A histidine on a short helix marked out this site on a eukaryotic peptidyl-prolyl cis-trans isomerase, beside a largely aromatic patch and loops rich in lysine and glycine. Nothing here was measured: every structure and outcome is a computed prediction.

Target sequence: MSLSIHTNYGDIKIELFCYEVPKTCKNFLALCASGYYDNTKFHKNIKGFAIQGGDPTNTGKGGQSIYGKYFEDEFDSTLKHDKRGIVSMANKGKPNTNGSQFFITYSRQPHLNGIYPVFGKVIDGMDVLSVLENEPVGEKSRPIKDIIIETITIHANPIAEEESVDN

Starting minibinder, 65 residues: DEEDEKELQRILKKYVEKGKFKKAMRVFMKMLKKGRAKKQKDSFLRALEWAKEQRENDEDDDDDD

Predicted structure:
Amino acid sequence: MSLSIHTNYGDIKIELFCYEVPKTCKNFLALCASGYYDNTKFHKNIKGFAIQGGDPTNTGKGGQSIYGKYFEDEFDSTLKHDKRGIVSMANKGKPNTNGSQFFITYSRQPHLNGIYPVFGKVIDGMDVLSVLENEPVGEKSRPIKDIIIETITIHANPIAEEESVDN
Amino acid sequence: DEEDEKELQRILKKYVEKGKFKKAMRVFMKMLKKGRAKKQKDSFLRALEWAKEQRENDEDDDDDD
Repeated sequence: MSLSIHTNYGDIKIELFCYEVPKTCKNFLALCASGYYDNTKFHKNIKGFAIQGGDPTNTGKGGQSIYGKYFEDEFDSTLKHDKRGIVSMANKGKPNTNGSQFFITYSRQPHLNGIYPVFGKVIDGMDVLSVLENEPVGEKSRPIKDIIIETITIHANPIAEEESVDN
Repeated sequence: DEEDEKELQRILKKYVEKGKFKKAMRVFMKMLKKGRAKKQKDSFLRALEWAKEQRENDEDDDDDD
């Protein structure tokens, strides 16, 4: 399962690890499909570390999961913050506080393994990610020029793509 | 190296998940004094500050409390 995040700086394509972490991926897909992330901002951007978004209030304090305000950490030992472009759930700084916020790594962050749940990786748009990384930020690493998720396109799985429509 | 990366993960999990940022910093600084984790210093400090800010976003201002 993959999707494209359409930002005002270009597109980032993400593959989700739906087999390994199905609960986390179901939450993310459902939030994408419902438009929950549409016109939200990446509100925190830390060069050499990560970019964070997925808060519809744009305050850094908001966002809910489809299961309620929070849901439990879902870890898989094969999924690690081992390179640039890893997609992982952000939280409230304590266990089992996953909502809607997520981050994309700019570099390996192996000390985050087993603390923040990895659920995807960037598979296209690394050039866009590099443009974002170099955008100027202000206090608390907030981008000076808004970085906006305009909309998200979910790419249907192979079974759904084989369904005939409009014929 | 990999051993230092694992120790940094343990520091985050043991102290940061419990909100003990001052203790996490002290343990990390002892690690640095022993000549360990020098290559990971900036990355770890960014992760620690990031984690601290996540908790601060969730907490009430305590100037009235």

That histidine, the target's His111, met the binder's Gln9 and Leu12 from helix 1 and Phe44 from helix 3. Further along, helix 3 crossed the aromatic patch and reached the loops. All mutations below were in the binder, each made on the running best.

## Trial 1: positions 12 and 51

Histidine went in place of Leu12, which lay against the target's His111 and Ile115, and isoleucine in place of Ala51, which grazed Gly93 and Tyr116. The pair was predicted to disfavor binding and was dropped. His12 kept only Ile115, Ile51 met Tyr116, and the binder's Gln54 lost its hydrogen bond to the target's Gln52. Poorer hydrophobic packing or crowding could have been responsible.

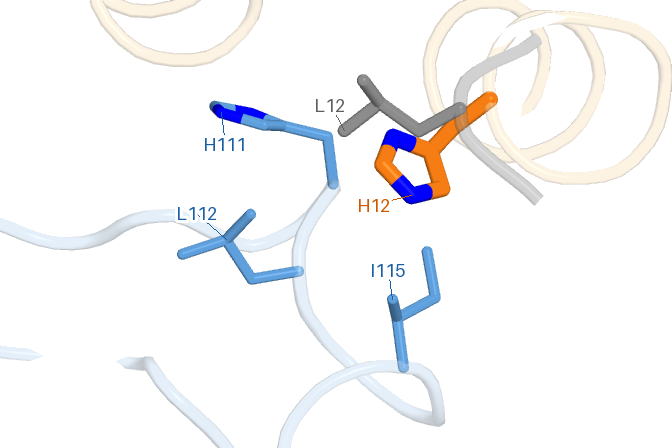
Histidine (orange) in place of Leu12 (gray), with the target's His111, Leu112 and Ile115 (blue). The close-ups each come from a single predicted structure, whose polar contacts are dashed; the text follows the consensus of the predictions, so the two can differ.

## Trial 2: position 55

Tyrosine went in place of Arg55, which hydrogen-bonded from helix 3 to the target's Gly93 backbone and leaned on Lys94. The prediction was a probable improvement, and the mutation was kept. Tyr55 retained Lys94 and formed a backbone-to-backbone hydrogen bond with Lys92. Removing a positive charge beside these target lysines plausibly helped.

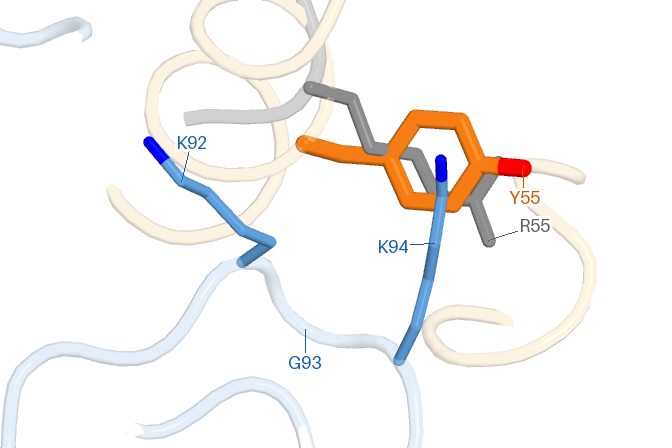
Tyrosine in place of Arg55, with the target's Lys92, Gly93 and Lys94.

## Trial 3: positions 19 and 43

Aspartate went in place of Gly19, a loop residue without lasting target contact, and lysine in place of Ser43, which hydrogen-bonded from helix 3 to the target's Gln109. Predicted affinity came out far behind the running best, and both were discarded. The variant could not be placed reliably. Losing glycine's flexibility may have strained the loop, but the effects were not separated.

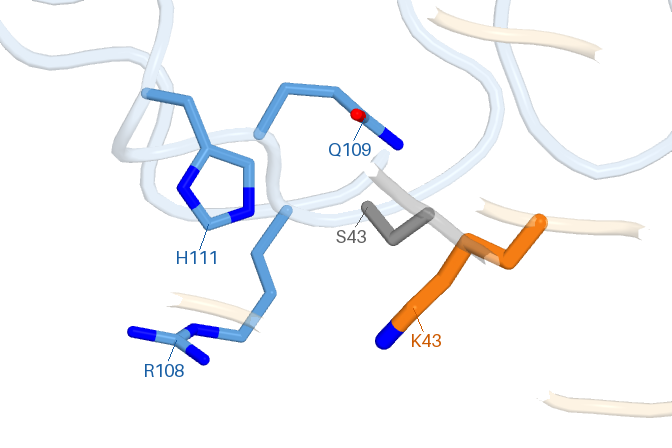
Lysine in place of Ser43, with the target's Arg108, Gln109 and His111.

## Trial 4: positions 57 and 58

Late in helix 3, serine went in place of Asn57, which touched the target's Gly60 and Lys61, and methionine in place of Asp58, which engaged Tyr70, Lys92 and Lys94. The computed influence on binding was neutral, and neither was adopted. Ser57 only brushed its partners, while Met58 kept Lys92 without aspartate's hydrogen bond or salt bridge. Those polar links perhaps added little in competition with water.

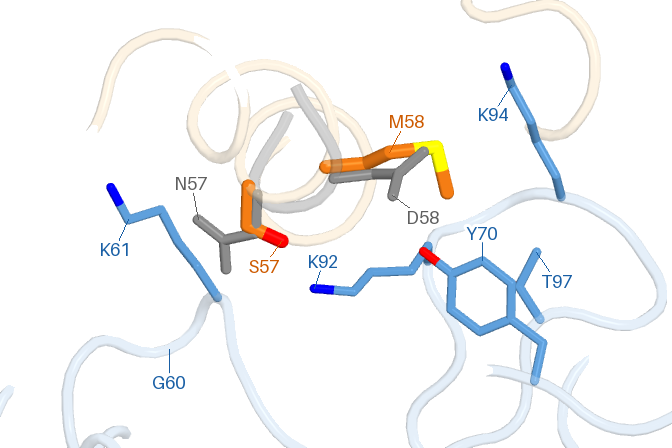
Serine in place of Asn57 and methionine in place of Asp58, with the target's Lys61, Tyr70, Lys92 and Lys94.

## Trial 5: positions 9 and 50

Arginine went in place of Gln9, which touched the target's His111 and hydrogen-bonded to the Asn113 backbone. Phenylalanine went in place of Trp50, which covered the target's Ile46, Phe49, Phe103 and Tyr116 and hydrogen-bonded to Gln52. Modelling indicated a probable large impairment, and the pair was rejected. No dependable arrangement emerged; disturbing either hydrogen bond could have contributed.

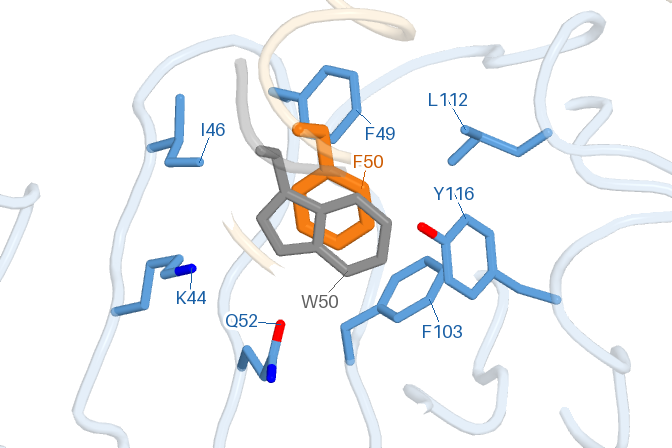
Phenylalanine in place of Trp50, with the target's Ile46, Phe49, Gln52, Phe103 and Tyr116.

## Trial 6: positions 9 and 43

This trial combined arginine in place of Gln9 with lysine in place of Ser43, changing the hydrogen-bond partners of the target's Asn113 and Gln109. Expected affinity fell far behind the running best, which stood. The binder's position was unresolved. Added positive charge near the target's Arg108 was one possible cause.

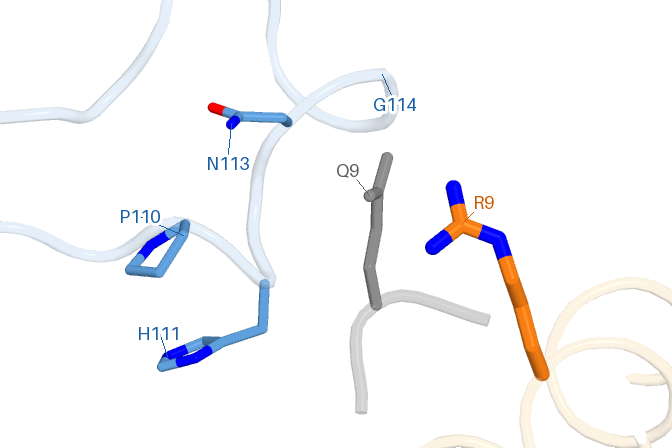
Arginine in place of Gln9, overlaid on the earlier design's pose, with the target's His111 and Asn113.

## Trial 7: positions 18 and 27

Serine went in place of Lys18 in helix 1 and glutamine in place of Val27 in helix 2; neither original touched the target consistently. Together they were predicted to favor binding and were carried forward. The new residues also stayed clear, but the binder's Val16 settled against the target's Lys94, Pro95 and Ile115, while hydrogen bonds to Gly114 and Lys92 lapsed. The helices may have shifted, though no direct contact explained the gain.

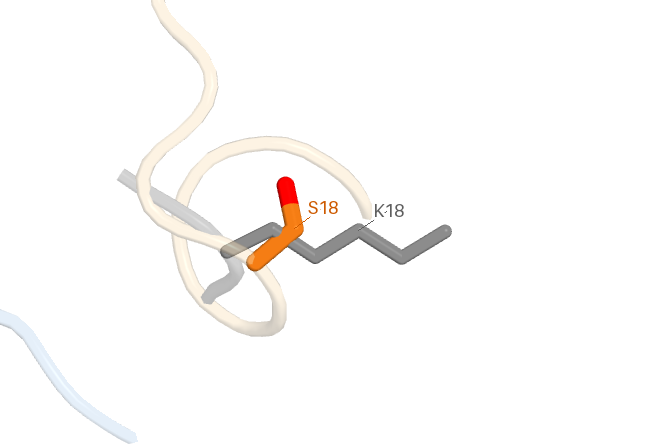
Serine in place of Lys18, with no target residue near enough to draw.

## Trial 8: positions 16 and 47

Tyrosine went in place of Val16, newly against the target's Lys94, Pro95 and Ile115, and phenylalanine in place of Ala47, which rested on Phe49. The computed result was a probable large impairment, so neither stayed. Tyr16 added hydrogen bonds, including to the target's Asp73 and Asn91, and Phe47 reached His111 and Leu112. However, the binder's Glu53 lost its salt bridge to the target's Lys44, and Tyr55 left Lys94. The bulkier rings may have displaced helix 3 despite their extra contacts.

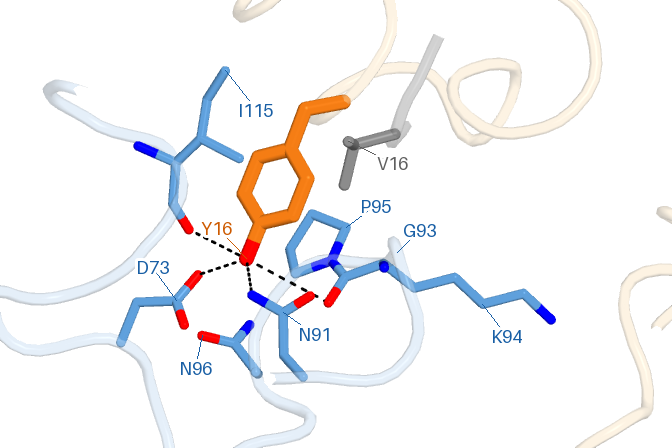
Tyrosine in place of Val16, with the target's Asp73, Asn91, Lys94, Pro95 and Ile115.

## Trial 9: positions 17 and 33

Lysine went in place of Glu17, which skimmed the target's Pro95, and arginine in place of Lys33, off the interface in helix 2. Modelled affinity came out behind the running best, and the pair was dropped. Contacts were unchanged and offered no explanation, although the charge reversal might have suited the lysine-bearing target loop poorly.

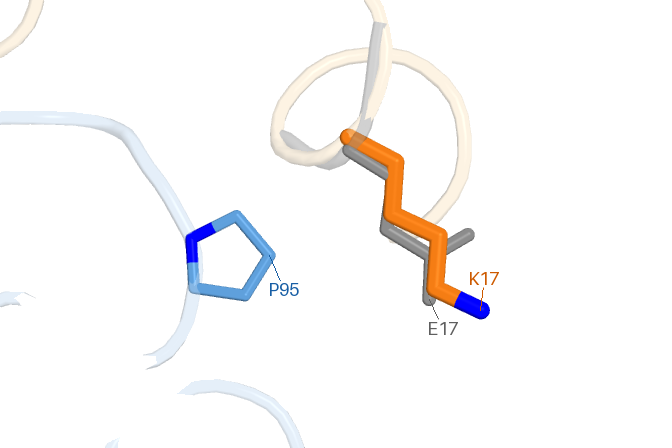
Lysine in place of Glu17, with the target's Pro95.

## Trial 10: positions 17 and 47

Valine went in place of Glu17, at the edge of the target's Pro95, and tyrosine in place of Ala47, against Phe49. These mutations were predicted to disfavor binding strongly and were set aside. No trustworthy complex resulted. A ring at position 47 again suggested crowding, without excluding an effect of valine.

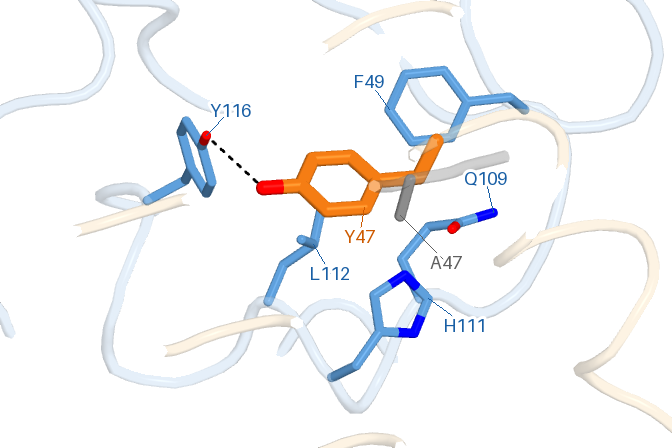
Tyrosine in place of Ala47, with the target's Phe49, His111 and Leu112.

## Trial 11: positions 8 and 9

Threonine went in place of Leu8, which grazed the target's His111, and serine in place of Gln9, which engaged His111 and Asn113. A probable large impairment was computed, and neither was kept. Both newcomers hydrogen-bonded to His111, and Ser9 retained the Asn113 bond, but the binder's Val16 left the target's Pro95. The new bonds may not have repaid the cost of shedding water, and both residues generally support helices less well.

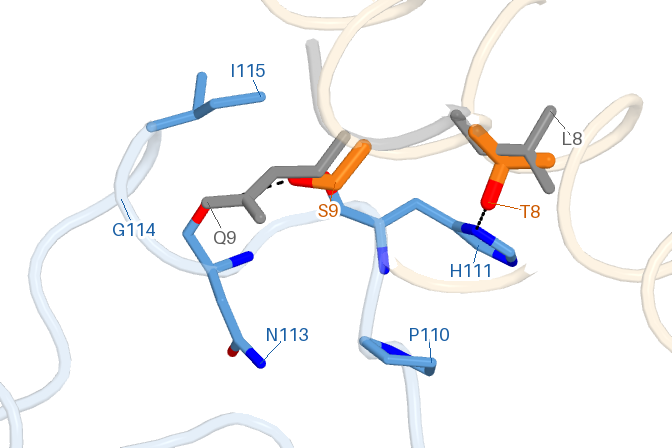
Threonine in place of Leu8 and serine in place of Gln9, with the target's His111 and Asn113.

## Trial 12: positions 13 and 60

Isoleucine went in place of Lys13, which lay along the target's Ile115, and glutamine in place of Asp60, then without a stable partner. Predicted affinity trailed the running best, which was retained. Ile13 still met Ile115 and Gln60 remained free, so the contacts left the loss unexplained.

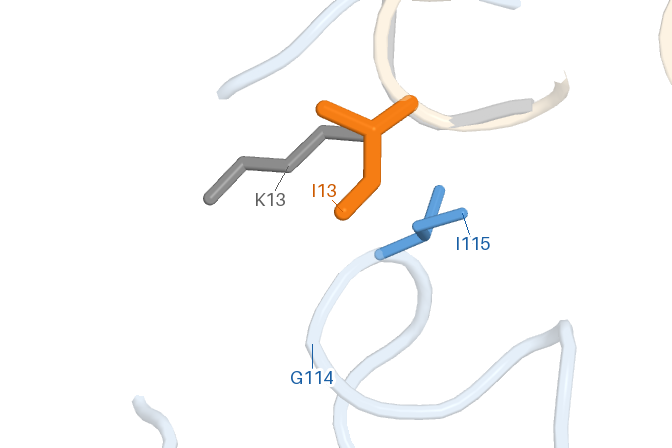
Isoleucine in place of Lys13, with the target's Gly114 and Ile115.

## Trial 13: position 50

The sole mutation was phenylalanine in place of Trp50, which spanned the target's aromatic patch and Ile46 while hydrogen-bonding to Gln52. It strongly disfavored modelled binding and was rejected. Phe50 still touched the aromatics and Gln52 but lost Ile46 and the hydrogen bond. Tryptophan's broader ring and NH donor probably made the difference.

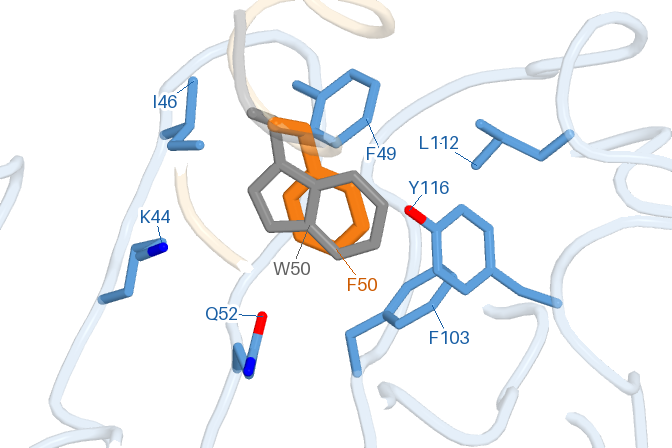
Phenylalanine in place of Trp50, with the target's Ile46, Phe49, Gln52, Phe103 and Tyr116.

## Trial 14: positions 44 and 57

Arginine went in place of Phe44, which pressed against the target's His111, and aspartate in place of Asn57, by now only brushing Gly60 and Lys61. The prediction was a probable large impairment, and both were discarded. The binding geometry was uncertain. Lost aromatic packing on His111 was a plausible cause, though it was not isolated.

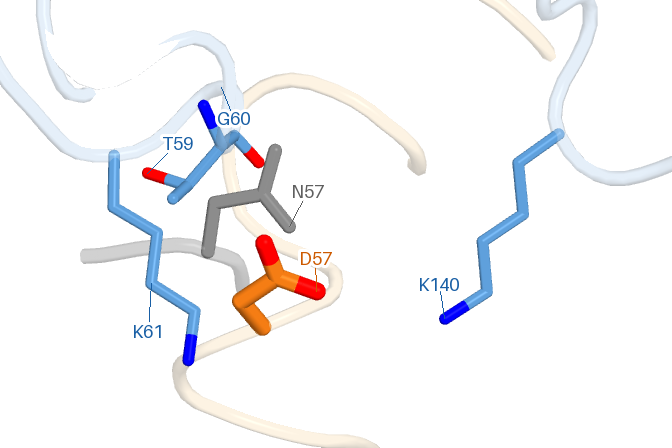
Aspartate in place of Asn57, with the target's Gly60 and Lys61.

## Trial 15: positions 43 and 46

Lysine went in place of Ser43, the partner of the target's Gln109, and threonine in place of Arg46, which lay across the target's Ile46 and Phe49. Computed affinity came out ahead, making this the running best. Lys43 hydrogen-bonded to the target's Arg108 backbone, and Thr46 kept Phe49. The same lysine had accompanied large losses in trials 3 and 6, so context evidently mattered. Removing the neighboring arginine may have offset its charge.

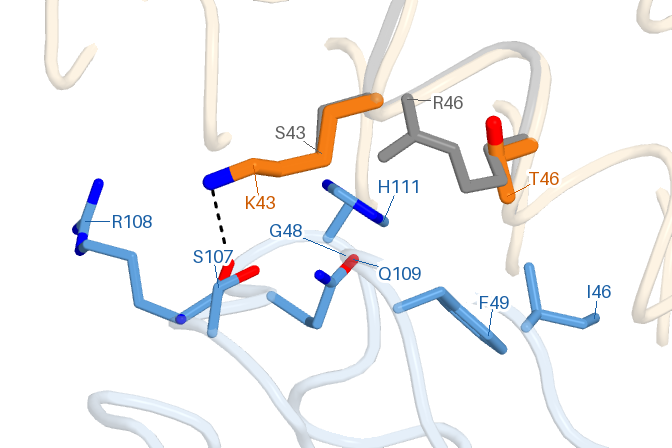
Lysine in place of Ser43 and threonine in place of Arg46, with the target's Phe49, Arg108 and Gln109.

## Trial 16: positions 13 and 47

Glutamate went in place of Lys13 and isoleucine in place of Ala47, which touched the target's Ile115 and Phe49 respectively. The pair was expected to disfavor binding and was dropped. Both contacts survived, and Ile47 also reached the target's His111. Contacts alone did not explain the decline, though it fit a preference for a small residue at 47.

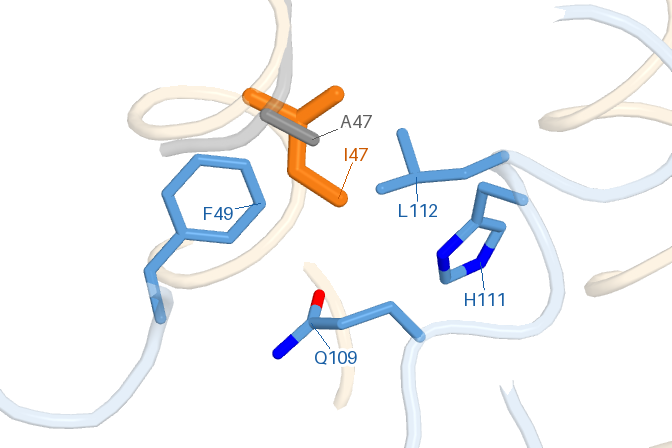
Isoleucine in place of Ala47, with the target's Phe49 and His111.

## Trial 17: positions 54 and 55

Methionine went in place of Gln54, which hydrogen-bonded to the target's Gln52, and glutamine in place of Tyr55, which rested on Gly93 and Lys94. Modelling pointed to a probable large impairment, and neither advanced. No reliable placement was found. Losing the amide at 54, the ring at 55 or both may have loosened helix 3 from the target.

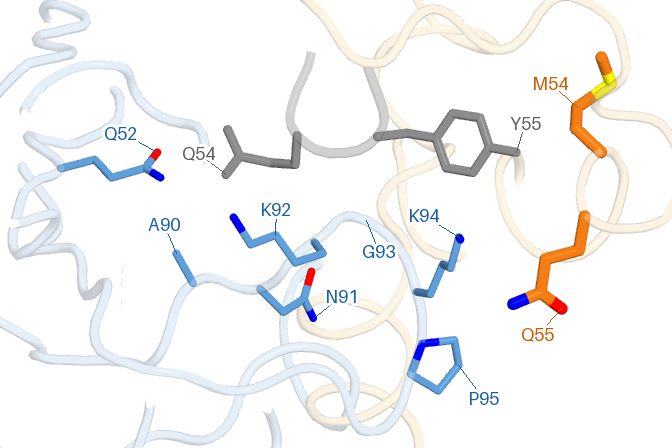
Methionine in place of Gln54 and glutamine in place of Tyr55, overlaid on the earlier design's pose, with the target's Gln52, Gly93 and Lys94.

## Trial 18: position 5

In helix 1, tryptophan went in place of Glu5, which formed a salt bridge with the target's Arg108 and touched Pro110. Predicted affinity came out about even with the running best, and glutamate stayed. Trp5 lay on Pro110 and His111, while the binder's Phe44 lost His111 and its Gln54 switched from the target's Gln52 to Tyr116. Gains and losses apparently balanced.

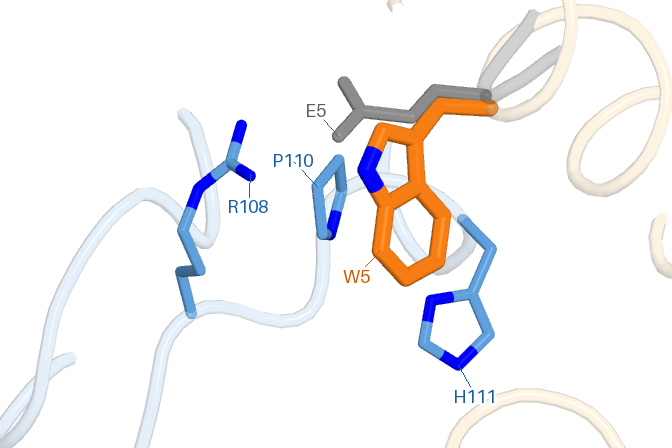
Tryptophan in place of Glu5, with the target's Arg108, Pro110 and His111.

## Trial 19: positions 57 and 62

Isoleucine went in place of Asn57, loosely beside the target's Gly60 and Lys61, and serine in place of Asp62, which had no persistent contact. Their predicted influence on binding was neutral, and neither was adopted. Ile57 leaned on Lys61 and Ser62 stayed free, suggesting a tolerant edge of the interface.

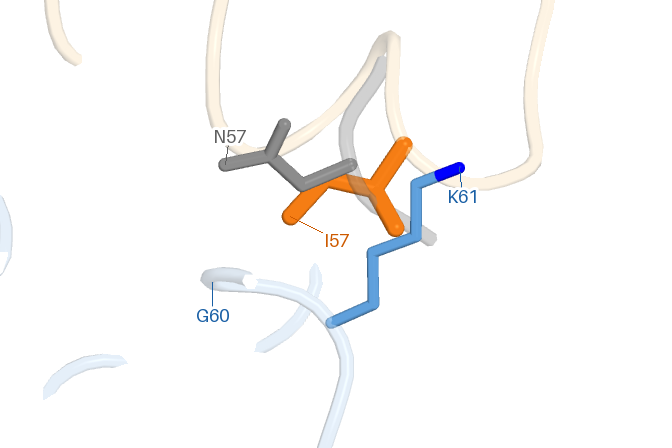
Isoleucine in place of Asn57, with the target's Gly60 and Lys61.

## What the predictions favored

The overall best came from trial 15, with a confidently modelled interface and predicted binding far better than the start. It carried serine in place of Lys18, glutamine in place of Val27, lysine in place of Ser43, threonine in place of Arg46 and tyrosine in place of Arg55.

Final sequence: DEEDEKELQRILKKYVESGKFKKAMRQFMKMLKKGRAKKQKDKFLTALEWAKEQYENDEDDDDDD

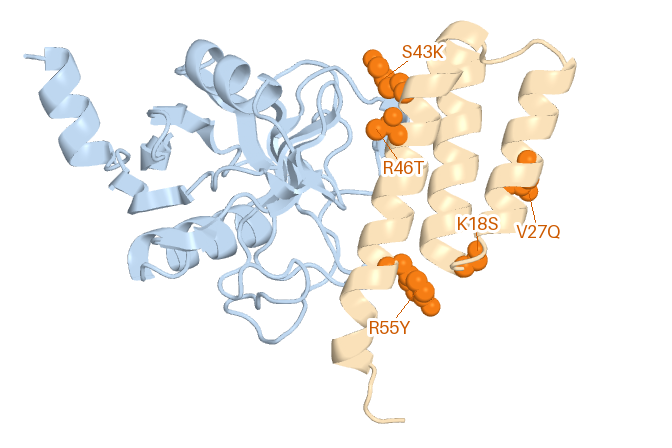
The final complex, with the target pale blue, the binder pale orange and side chains differing from the start as orange spheres.

The clearest preferences, each isolated by a single mutation, were tryptophan at binder position 50, covering the target's aromatic patch and bonding to Gln52, and tyrosine over arginine at 55, beside the target's Lys94.

Paired mutations gave less certain support to the binder's hydrophobic Leu12 and Phe44 around the target's His111, to glutamines at 9 and 54 for hydrogen bonds, and to compact side chains at 16 and 47. Lys43 with Thr46, and Ser18 with Gln27, were favored as pairs. Positions 5, 57, 58 and 62 tolerated the changes tried.

The predictions argued against shrinking the ring at 50 and, more tentatively, against bulk at 16 or 47, polar replacements at 12 or 44, and uncompensated positive charge facing this lysine-rich site.